Side-chain changes in a nanobody designed against a Comamonas DUF4279 domain-containing protein

The starting design was a 115-residue nanobody (VHH) that used all three CDRs and part of its framework to meet the target, a DUF4279 domain-containing protein from Comamonas, or possibly one domain of it. All structures and binding outcomes described here were computed, not measured. Residues are numbered sequentially along each chain, not by an antibody scheme.

Target sequence: MQFDDDYPSCLETYATLRIFSEKLSAAEIAVALGLSATESFSRGDFFGSKGRIRRHSGWLLSTQGLVTSRDGRRHLAWLLDRLRNKAEGLESLRKSGADLDISCYYLSVGQGGPIMSSEQMLELGQLGLDVWWDVYFDSDI

Starting nanobody sequence: QVQLQESGGGLVQAGGSLRLSCAASGSRVSTYEATWYRQAPGKQREWVATMDPRGNTDYASSVEGRFTLSRDNAKNTVYLQMNSLKPEDTAVYYCNLERQALSYWGQGTQVTVSS

Backbone model:
């Protein structure tokens, strides 16, 4: 797969595998997958809005700060390279009641959006991972 | 890599004002939920004010009407204007940016309000 690291419609993007559990700790999720998170939190931790506490643990594997590219396909490739042999672990976590997805942040220059490859969409589907896009457009400022 | 740099703390007499700044680099501040927390010695961290990406603000009852949260997207900075300061406002103030459960914290800036 060829990437365009200066993808024209993008100012900033990254992708994060997110796993949330009421039952498992972040450490237990790491063991189930054989992967370390880039970020994690515990039930009872404060989180950034209105003094609320985390109702579940979080295990996050994010390309933010690790992959420098404006091409979302490079961010997804980084994640898939680490996940393609983890289907059994991911399914075990789902069966335990964990919530799993991939969230993608995308800041557009003002028009245009992310591109996904058909090969990556197929691989994500085989891993049972939904992707959602959090898209922003650069303002006049 | 998202980095936050807080500034604007200091010593001020009761009734005075300070403006805290939270300057972000490595990402657009306007795409985060921005929150100020404060922590006084021996106390739990306390929520102060939050601004969502759309610019909607909310405040703790103890500061409402005295503190104003704002954002300057061109400078990539979130501000907390603190007016009518009281000794009870004395604390270390922390900026937090959160997006999609990813959370970034500043180092904290000390605010001391003398009576």
């Amino acid at each position: 797969m060829q990437f365009d690291d200066d993808y024209p419609s993008c100012l900033e993007t990254y992708a994060t595998l997110r796993i949330f559990s009421e039952k498992l700790s972040a450490a237990e999720i790491a063991v189930a997958l054989g992967l370390s998170a880039t970020e994690s939190f515990s039930r009872g931790d404060f989180f950034g809005s209105k003094g609320r506490i985390r109702r579940h643990s979080g295990w996050l594997l994010s390309t933010q700060g690790l992959v420098t590219s404006r091409d979302g396909r490079r961010h997804l490739a980084w994640l898939l390279d680490r996940l393609r042999n983890k289907a059994e672990g991911l399914e075990s976590l789902r069966k335990s009641g964990a919530d799993l997805d991939i969230s993608c942040y995308y800041l557009s220059v003002g028009q245009g959006g992310p591109i996904m490859s058909s090969e990556q969409m197929l691989e994500l589907g085989q891993l049972g991972l939904d992707v959602w896009w959090d898209v922003y457009f650069d303002s006049d400022i | 890599q998202v980095q936050l740099q807080e500034s604007g703390g200091g010593l001020v007499q009761a009734g005075g004002s300070l403006r805290l700044s939270c300057a972000a680099s490595g990402s657009r501040v306007s795409t985060y939920e921005a929150t100020w927390y404060r922590q006084a010695p021996g106390k739990q961290r306390e929520w102060v004010a939050t601004m969502d990406p759309r610019g909607n603000t909310d405040y703790a009852s103890s500061v409402e009407g005295r503190f104003t949260l704002s954002r300057d997207n061109a400078k990539n900075t979130v501000y907390l204007q603190m007016n009518s300061l009281k000794p009870e406002d004395t604390a270390v103030y922390y900026c937090n940016l959160e997006r999609q459960a990813l959370s970034y914290w500043g180092q904290g800036t000390q605010v001391t309000v003398s009576s």

CDR3 lay across the target's strands, where nanobody R99, Q100, A101 and L102 met target residues including Y14, F20, L60, W132 and D134. CDR1 reached target E12, Q64, Y105, L107 and Y136. Target F47 and the following loop, G48 to G51, were held by nanobody E33, T35, Y37, W47, T50, D58 and E98. Each step altered the template, meaning the best design up to that point, and was compared with it.

Step 1 changed S to P at position 27 and Y to M at position 32, both in CDR1. The variant was predicted to lose affinity. Nanobody S27 had hydrogen-bonded to target E12, and Y32 to target Q64. Neither new side chain has a hydroxyl, and proline also restricts the backbone. These are possible causes only, since the variant could not be placed reliably on the target.

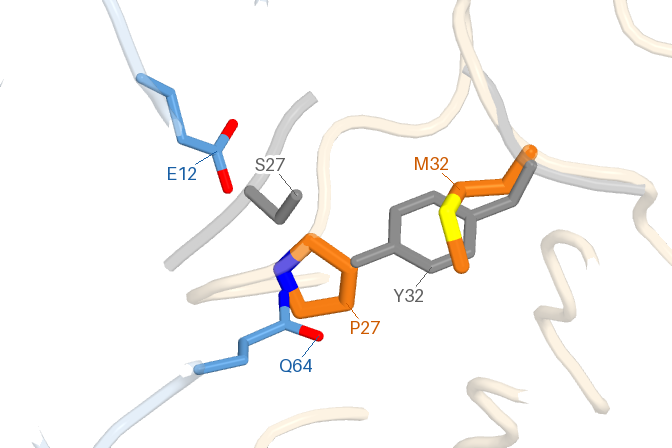
S to P at position 27 and Y to M at position 32, laid onto the template's pose near target E12 and Q64, with old side chains gray, new ones orange and target residues blue. Here and below, any dashes link polar atoms that lie close in one sampled model; the text counts only contacts that most of the models share.

Step 2 changed S to Y at position 27, E to I at position 33 and T to A at position 50. Computed affinity seemed lower than the template's. Besides the S27 bond to target E12, the changes put at risk hydrogen bonds from nanobody E33 to target S49 and from T50 to the backbone of target K50. No dependable pose emerged, but isoleucine and alanine side chains cannot make such bonds.

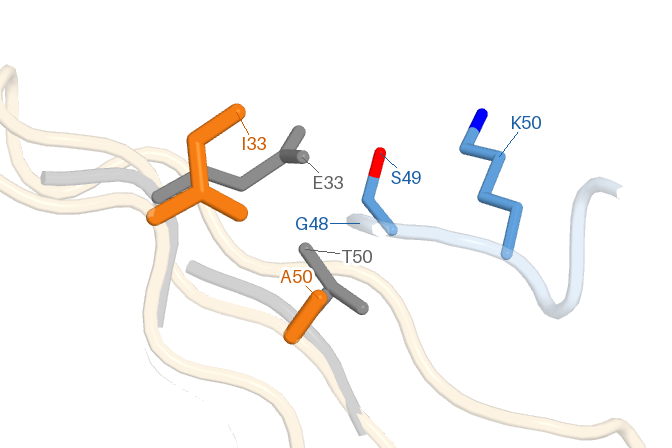
T to A at position 50 and E to I at position 33, with target G48, S49 and K50.

Step 3 changed S to R at position 27, T to Y at position 31 and D to Y at position 58. The model indicated a weaker interface and left the pose uncertain. Nanobody T31 had rested against target Y105 and Y136, and D58 had formed a salt bridge with target K50. All the replacements were larger, so crowding may have outweighed any attraction between the new arginine and target E12.

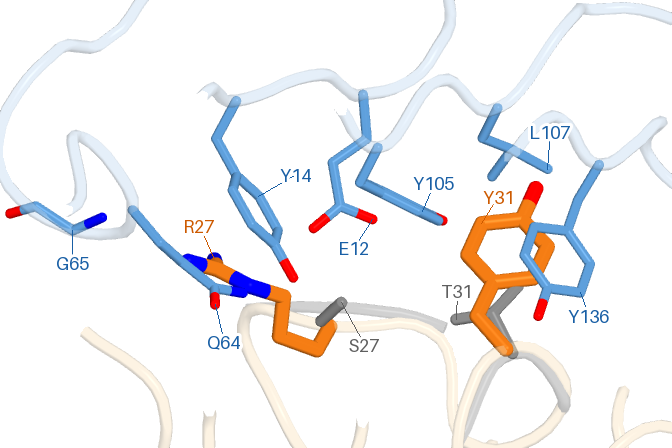
S to R at position 27 and T to Y at position 31, laid onto the template's pose near target E12, Y105 and Y136.

Step 4 changed S to R at position 30, D to N at position 58 and Q to H at position 100. The net prediction was improved binding. Nanobody S30 had made no steady contact, whereas R30 hydrogen-bonded to the backbone of target F137. N58 still lay against target K50, without the salt bridge. H100 kept the glutamine's hydrogen bonds to target S103 and D134 and its contact with W132, and added packing against target S103 and Y105. A flat, polar ring plausibly suits this mix of aromatic and hydrogen-bonding neighbors, although no change could be credited individually. This variant became the template.

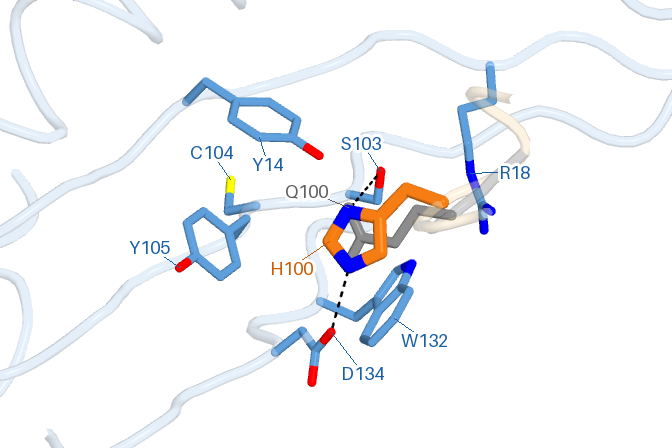
Q to H at position 100, with target S103, Y105, W132 and D134.

Step 5 changed R to F at position 99 and Y to D at position 104, both in CDR3. The predicted effect on binding was strongly detrimental, and no trustworthy pose was found. Nanobody R99 had hydrogen-bonded to target Y14 and lain against Y14 and Y105, while Y104 had bonded to target Q64. Phenylalanine could offer aromatic packing but not the hydrogen bond, and aspartate brought a negative charge to a fairly acidic face.

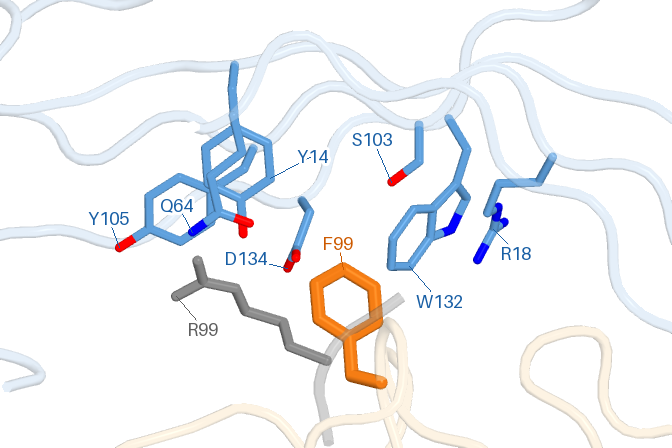
R to F at position 99, with target Y14, Y105 and D134.

Step 6 changed S to K at position 27 and R to M at position 28. According to the prediction, this probably impaired binding severely. In this template, nanobody S27 only grazed target E12, but R28 lay on target L107 and formed a salt bridge with D138. Methionine retains a long aliphatic chain without the charge, so losing that bridge was a possible cause, though the variant's placement was too uncertain to confirm it.

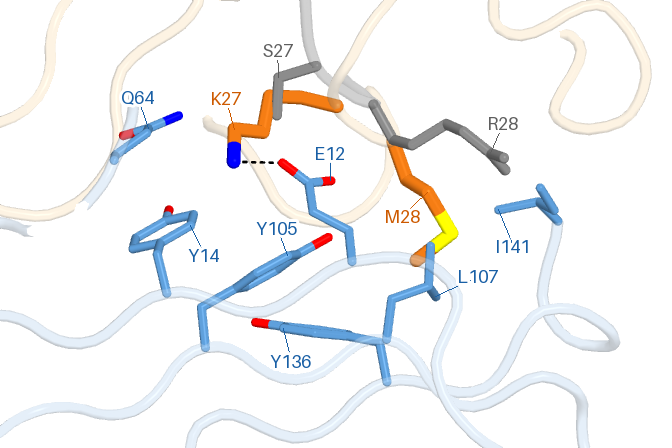
R to M at position 28 and S to K at position 27, with target E12, L107 and I141.

Step 7 changed E to Q at position 98 and R to M at position 99. The variant was expected to lose much of its affinity, and its pose was unresolved. Nanobody E98 had touched target F47, hydrogen-bonded to the G48 backbone and formed a salt bridge with R54. The replacements were similar in size to the originals but uncharged, which suggested that shape alone was insufficient in this part of CDR3.

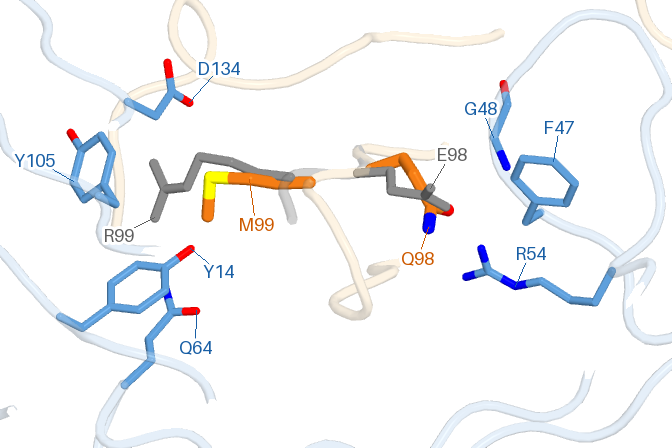
R to M at position 99 and E to Q at position 98, laid onto the template's pose near target Y14, F47 and R54.

Step 8 changed R to K at position 28, R to D at position 99 and L to I at position 102. Modelled affinity appeared far below the template's, with no settled pose. Nanobody L102 had nestled among target Y14, E39, L60 and S62, where a β-branched side chain might fit differently. Lysine kept the charge at position 28, but aspartate reversed it at position 99 and was probably too short to cover target Y14 and Y105.

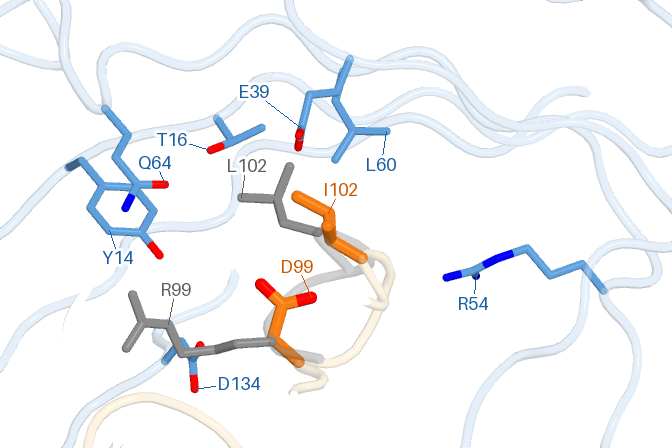
L to I at position 102 and R to D at position 99, with target Y14, E39 and L60.

Step 9 changed E to L at position 33, R to L at position 99 and L to S at position 102. The model pointed to a much weaker interface and could not position the nanobody with confidence. The leucines could not reproduce the hydrogen bonds from nanobody E33 to target S49 or from R99 to target Y14, and serine would fill little of the space beside target L60. Any of these could have contributed.

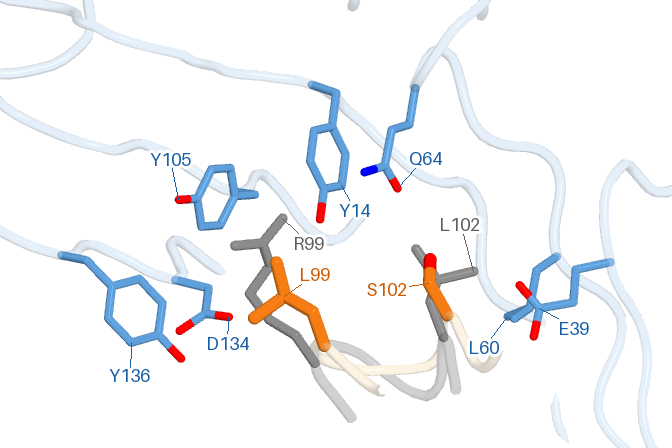
R to L at position 99 and L to S at position 102, with target Y14, L60 and Y105.

Step 10 changed M to V at position 51, in CDR2. The computed result was poorer binding. Neither side chain touched the target steadily, so the contacts did not explain the outcome.

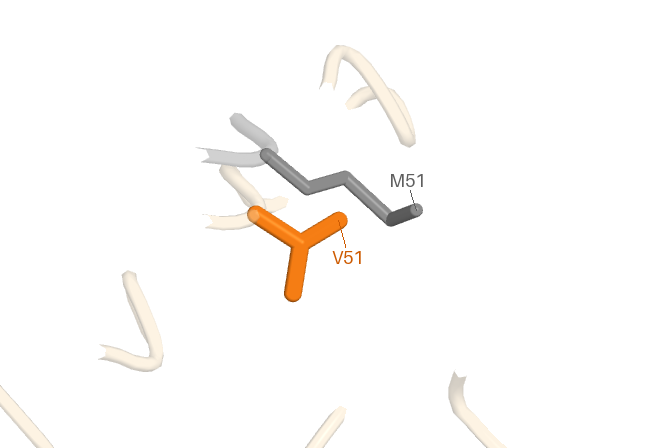
M to V at position 51, with no target residue near enough to be drawn.

Step 11 changed T to G at position 50, also in CDR2. The modelled effect on binding was favorable. Nanobody T50 had pressed against target S49, whereas G50 hardly reached it, and framework W47 now made contact with S49. Removing the side chain may have let the target loop settle against the tryptophan. The gain came although nanobody T35 stopped packing against target G48 and Y37 lost its hydrogen bond to the target F47 backbone. This variant became the template.

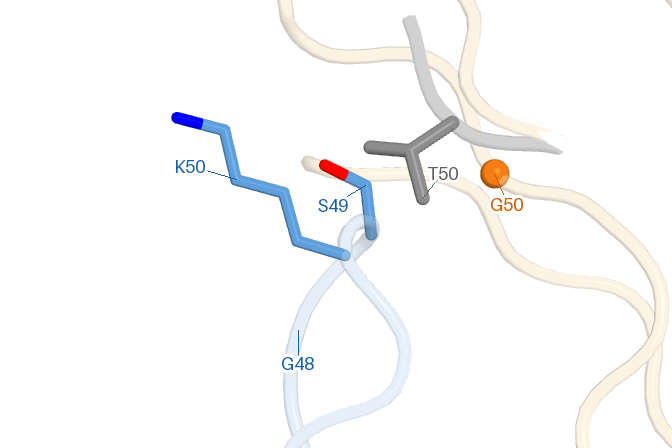
T to G at position 50, with target G48, S49 and K50.

Step 12 changed N to D at position 58 and H to Q at position 100, restoring both starting residues. The prediction was that binding probably suffered greatly, and no reliable pose was obtained. Nanobody N58 had touched target K50, and H100 had lain against target S103, C104, Y105, W132 and D134. The chance to regain a salt bridge with K50 did not rescue the variant, and loss of the ring's broad contact was a plausible cause.

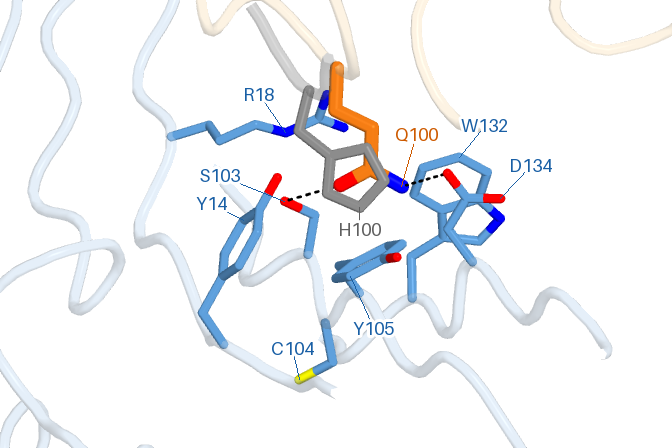
H to Q at position 100, with target S103, C104, Y105, W132 and D134.

Step 13 changed T to V at position 31, M to L at position 51 and R to W at position 99. The variant was predicted to lose affinity by a wide margin, and its orientation was uncertain. Nanobody T31 had lain against target Y105 and Y136, while M51 only brushed target S49. In this template R99 formed a salt bridge with target E12 as well as its bond to Y14. Tryptophan, being bulky and uncharged, could not supply that bridge.

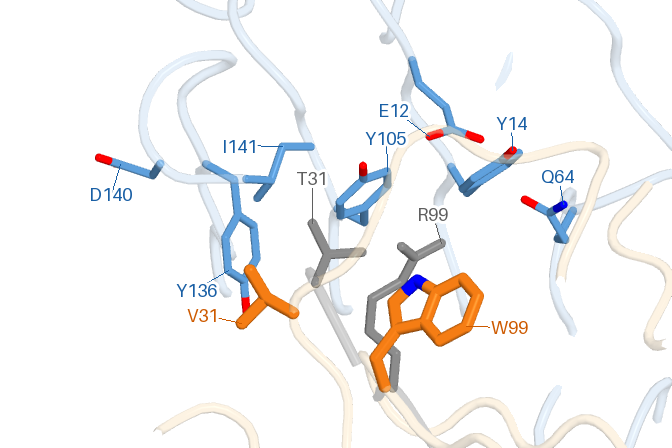
R to W at position 99 and T to V at position 31, with target E12, Y14, Y105 and Y136.

Step 14 changed R to L at position 30 and M to Y at position 51. Predicted affinity seemed much lower, and no pose was well supported. Nanobody R30 had rested on target I141, near the acidic D138 and D140. Leucine might suit I141 but would forfeit any attraction to those acids, while tyrosine may have been too bulky for position 51.

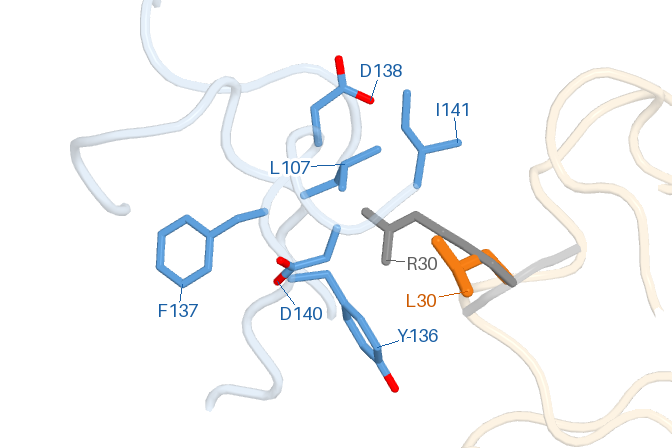
R to L at position 30, laid onto the template's pose near target D138, D140 and I141.

Step 15 changed G to T at position 50 and H to N at position 100. The model reported a weakened interface. Nanobody T50 again pressed on target S49, Y37 bonded to the backbone of target F47 and G48 while leaving F46, and E98 touched target F47. The smaller N100 held only target D134, giving up the bond to target S103 and the surrounding packing. Nanobody R30 also left target I141, and the nanobody S103 backbone lost its bond to target E39. Both changes may have contributed.

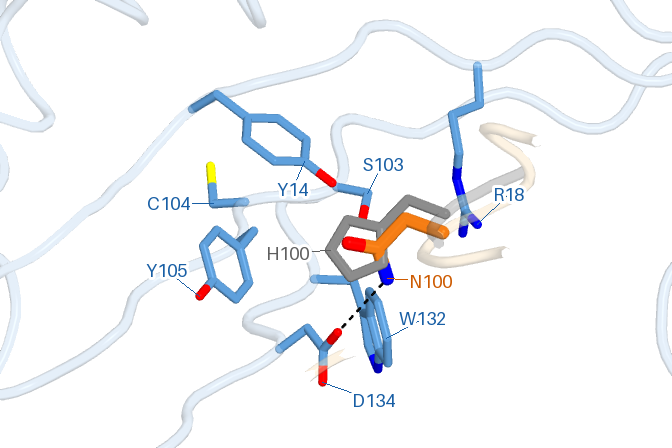
H to N at position 100, with target S103, Y105, W132 and D134.

Step 16 changed T to Y at position 31 and H to M at position 100. On balance, binding was predicted to be poorer. Nanobody Y31 kept contact with target Y136 but exchanged Y105 for L107. M100 lay against target W132 and D134 without either of histidine's hydrogen bonds, suggesting that nonpolar bulk alone was inadequate. Nanobody E98 gained contact with target F47, but P53 left target Y136 and R99 lost its salt bridge with target E12.

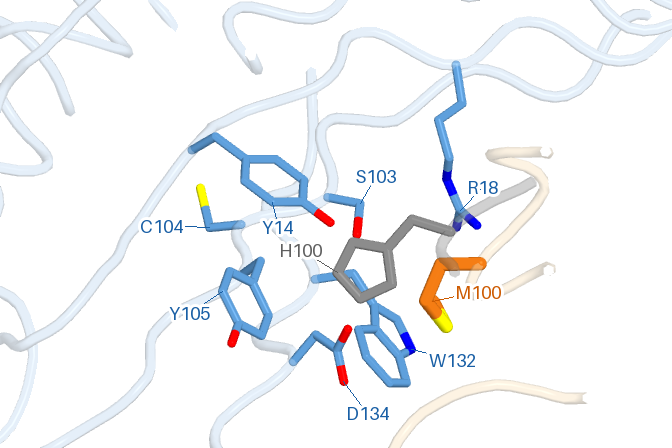
H to M at position 100, with target S103, Y105, W132 and D134.

Step 17 changed R to Y at position 30, T to V at position 31 and N to D at position 58. The computed effect was highly unfavorable, with no credible pose. These nanobody positions had touched target I141, the Y105 and Y136 pair, and K50, respectively. Removing a positive charge and adding a negative one may have suited the acidic target poorly, but the causes could not be separated.

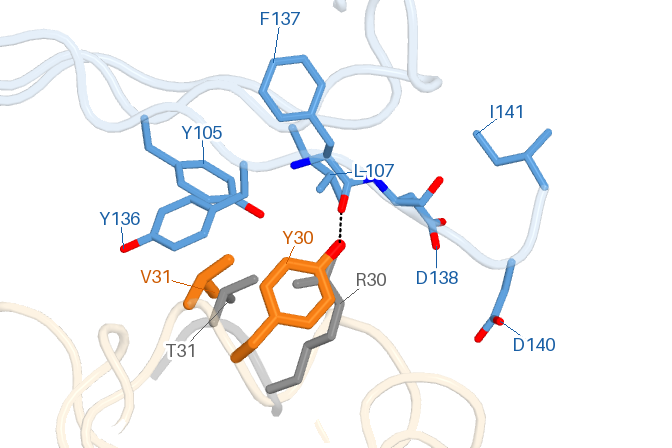
R to Y at position 30 and T to V at position 31, with target Y105, Y136, D138 and I141.

Step 18 changed M to V at position 51 and Y to V at position 104. In the model, this probably improved binding. Nanobody V51, like the methionine, only skimmed target S49. V104 gave up the tyrosine's hydrogen bond to target Q64 and made no steady contact, while nanobody E33 gained contact with target G48 and E98 with target F47. A small repositioning may have helped, but the contacts explained the gain only partly. Valine at position 51 had been unfavorable alone, on a template with T50, so its effect may depend on context, or the gain may have come from position 104. This variant became the template.

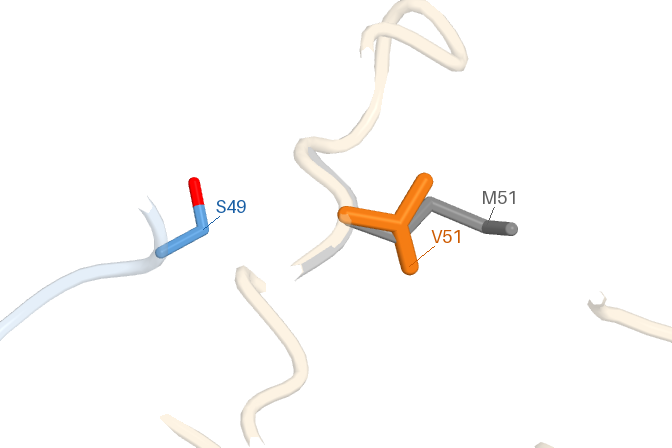
M to V at position 51, with target S49.

The step 18 variant was the best design overall, carrying R30, G50, V51, N58, H100 and V104 in place of the starting residues. It was predicted to bind far better than the starting design, with moderate confidence in the modelled interface.

Final nanobody sequence: QVQLQESGGGLVQAGGSLRLSCAASGSRVRTYEATWYRQAPGKQREWVAGVDPRGNTNYASSVEGRFTLSRDNAKNTVYLQMNSLKPEDTAVYYCNLERHALSVWGQGTQVTVSS

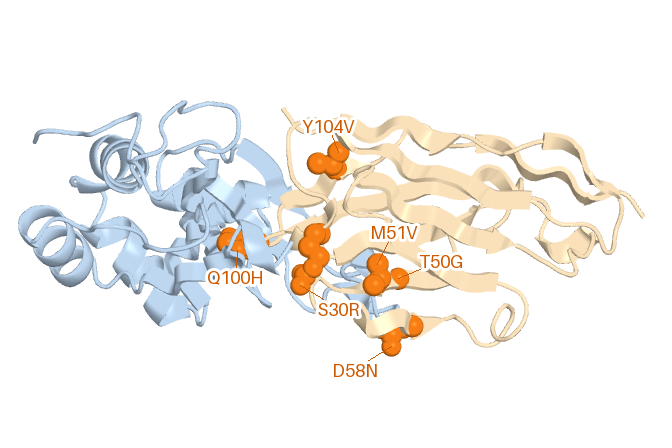
The whole final complex, with the target pale blue, the nanobody pale orange and side chains differing from the start shown as orange spheres.

The predictions favored a CDR3 with charges matched to the target's strands: nanobody E98 against target R54, and R99 against target E12, Y14 and Y105. They favored histidine at position 100, which combined hydrogen bonds to target S103 and D134 with packing against Y105 and W132. Nonpolar A101 and L102 covered target F20, L60 and Y14. In CDR1, the favored pattern was arginine at positions 28 and 30, facing target D138 and I141, with the small S27 bonding to target E12 and T31 lying against target Y105 and Y136.

Along the target's G48 to G51 loop, the predictions favored polar nanobody E33 and T35, neutral N58, and glycine at position 50, which apparently left room for framework W47. The bond from nanobody Y104 to target Q64 was dispensable. They disfavored variants that replaced R99, exchanged H100 for glutamine, asparagine or methionine, or removed either CDR1 arginine. Those replacements always came with other changes, so only the preference for glycine over threonine at position 50 rested on an isolated gain.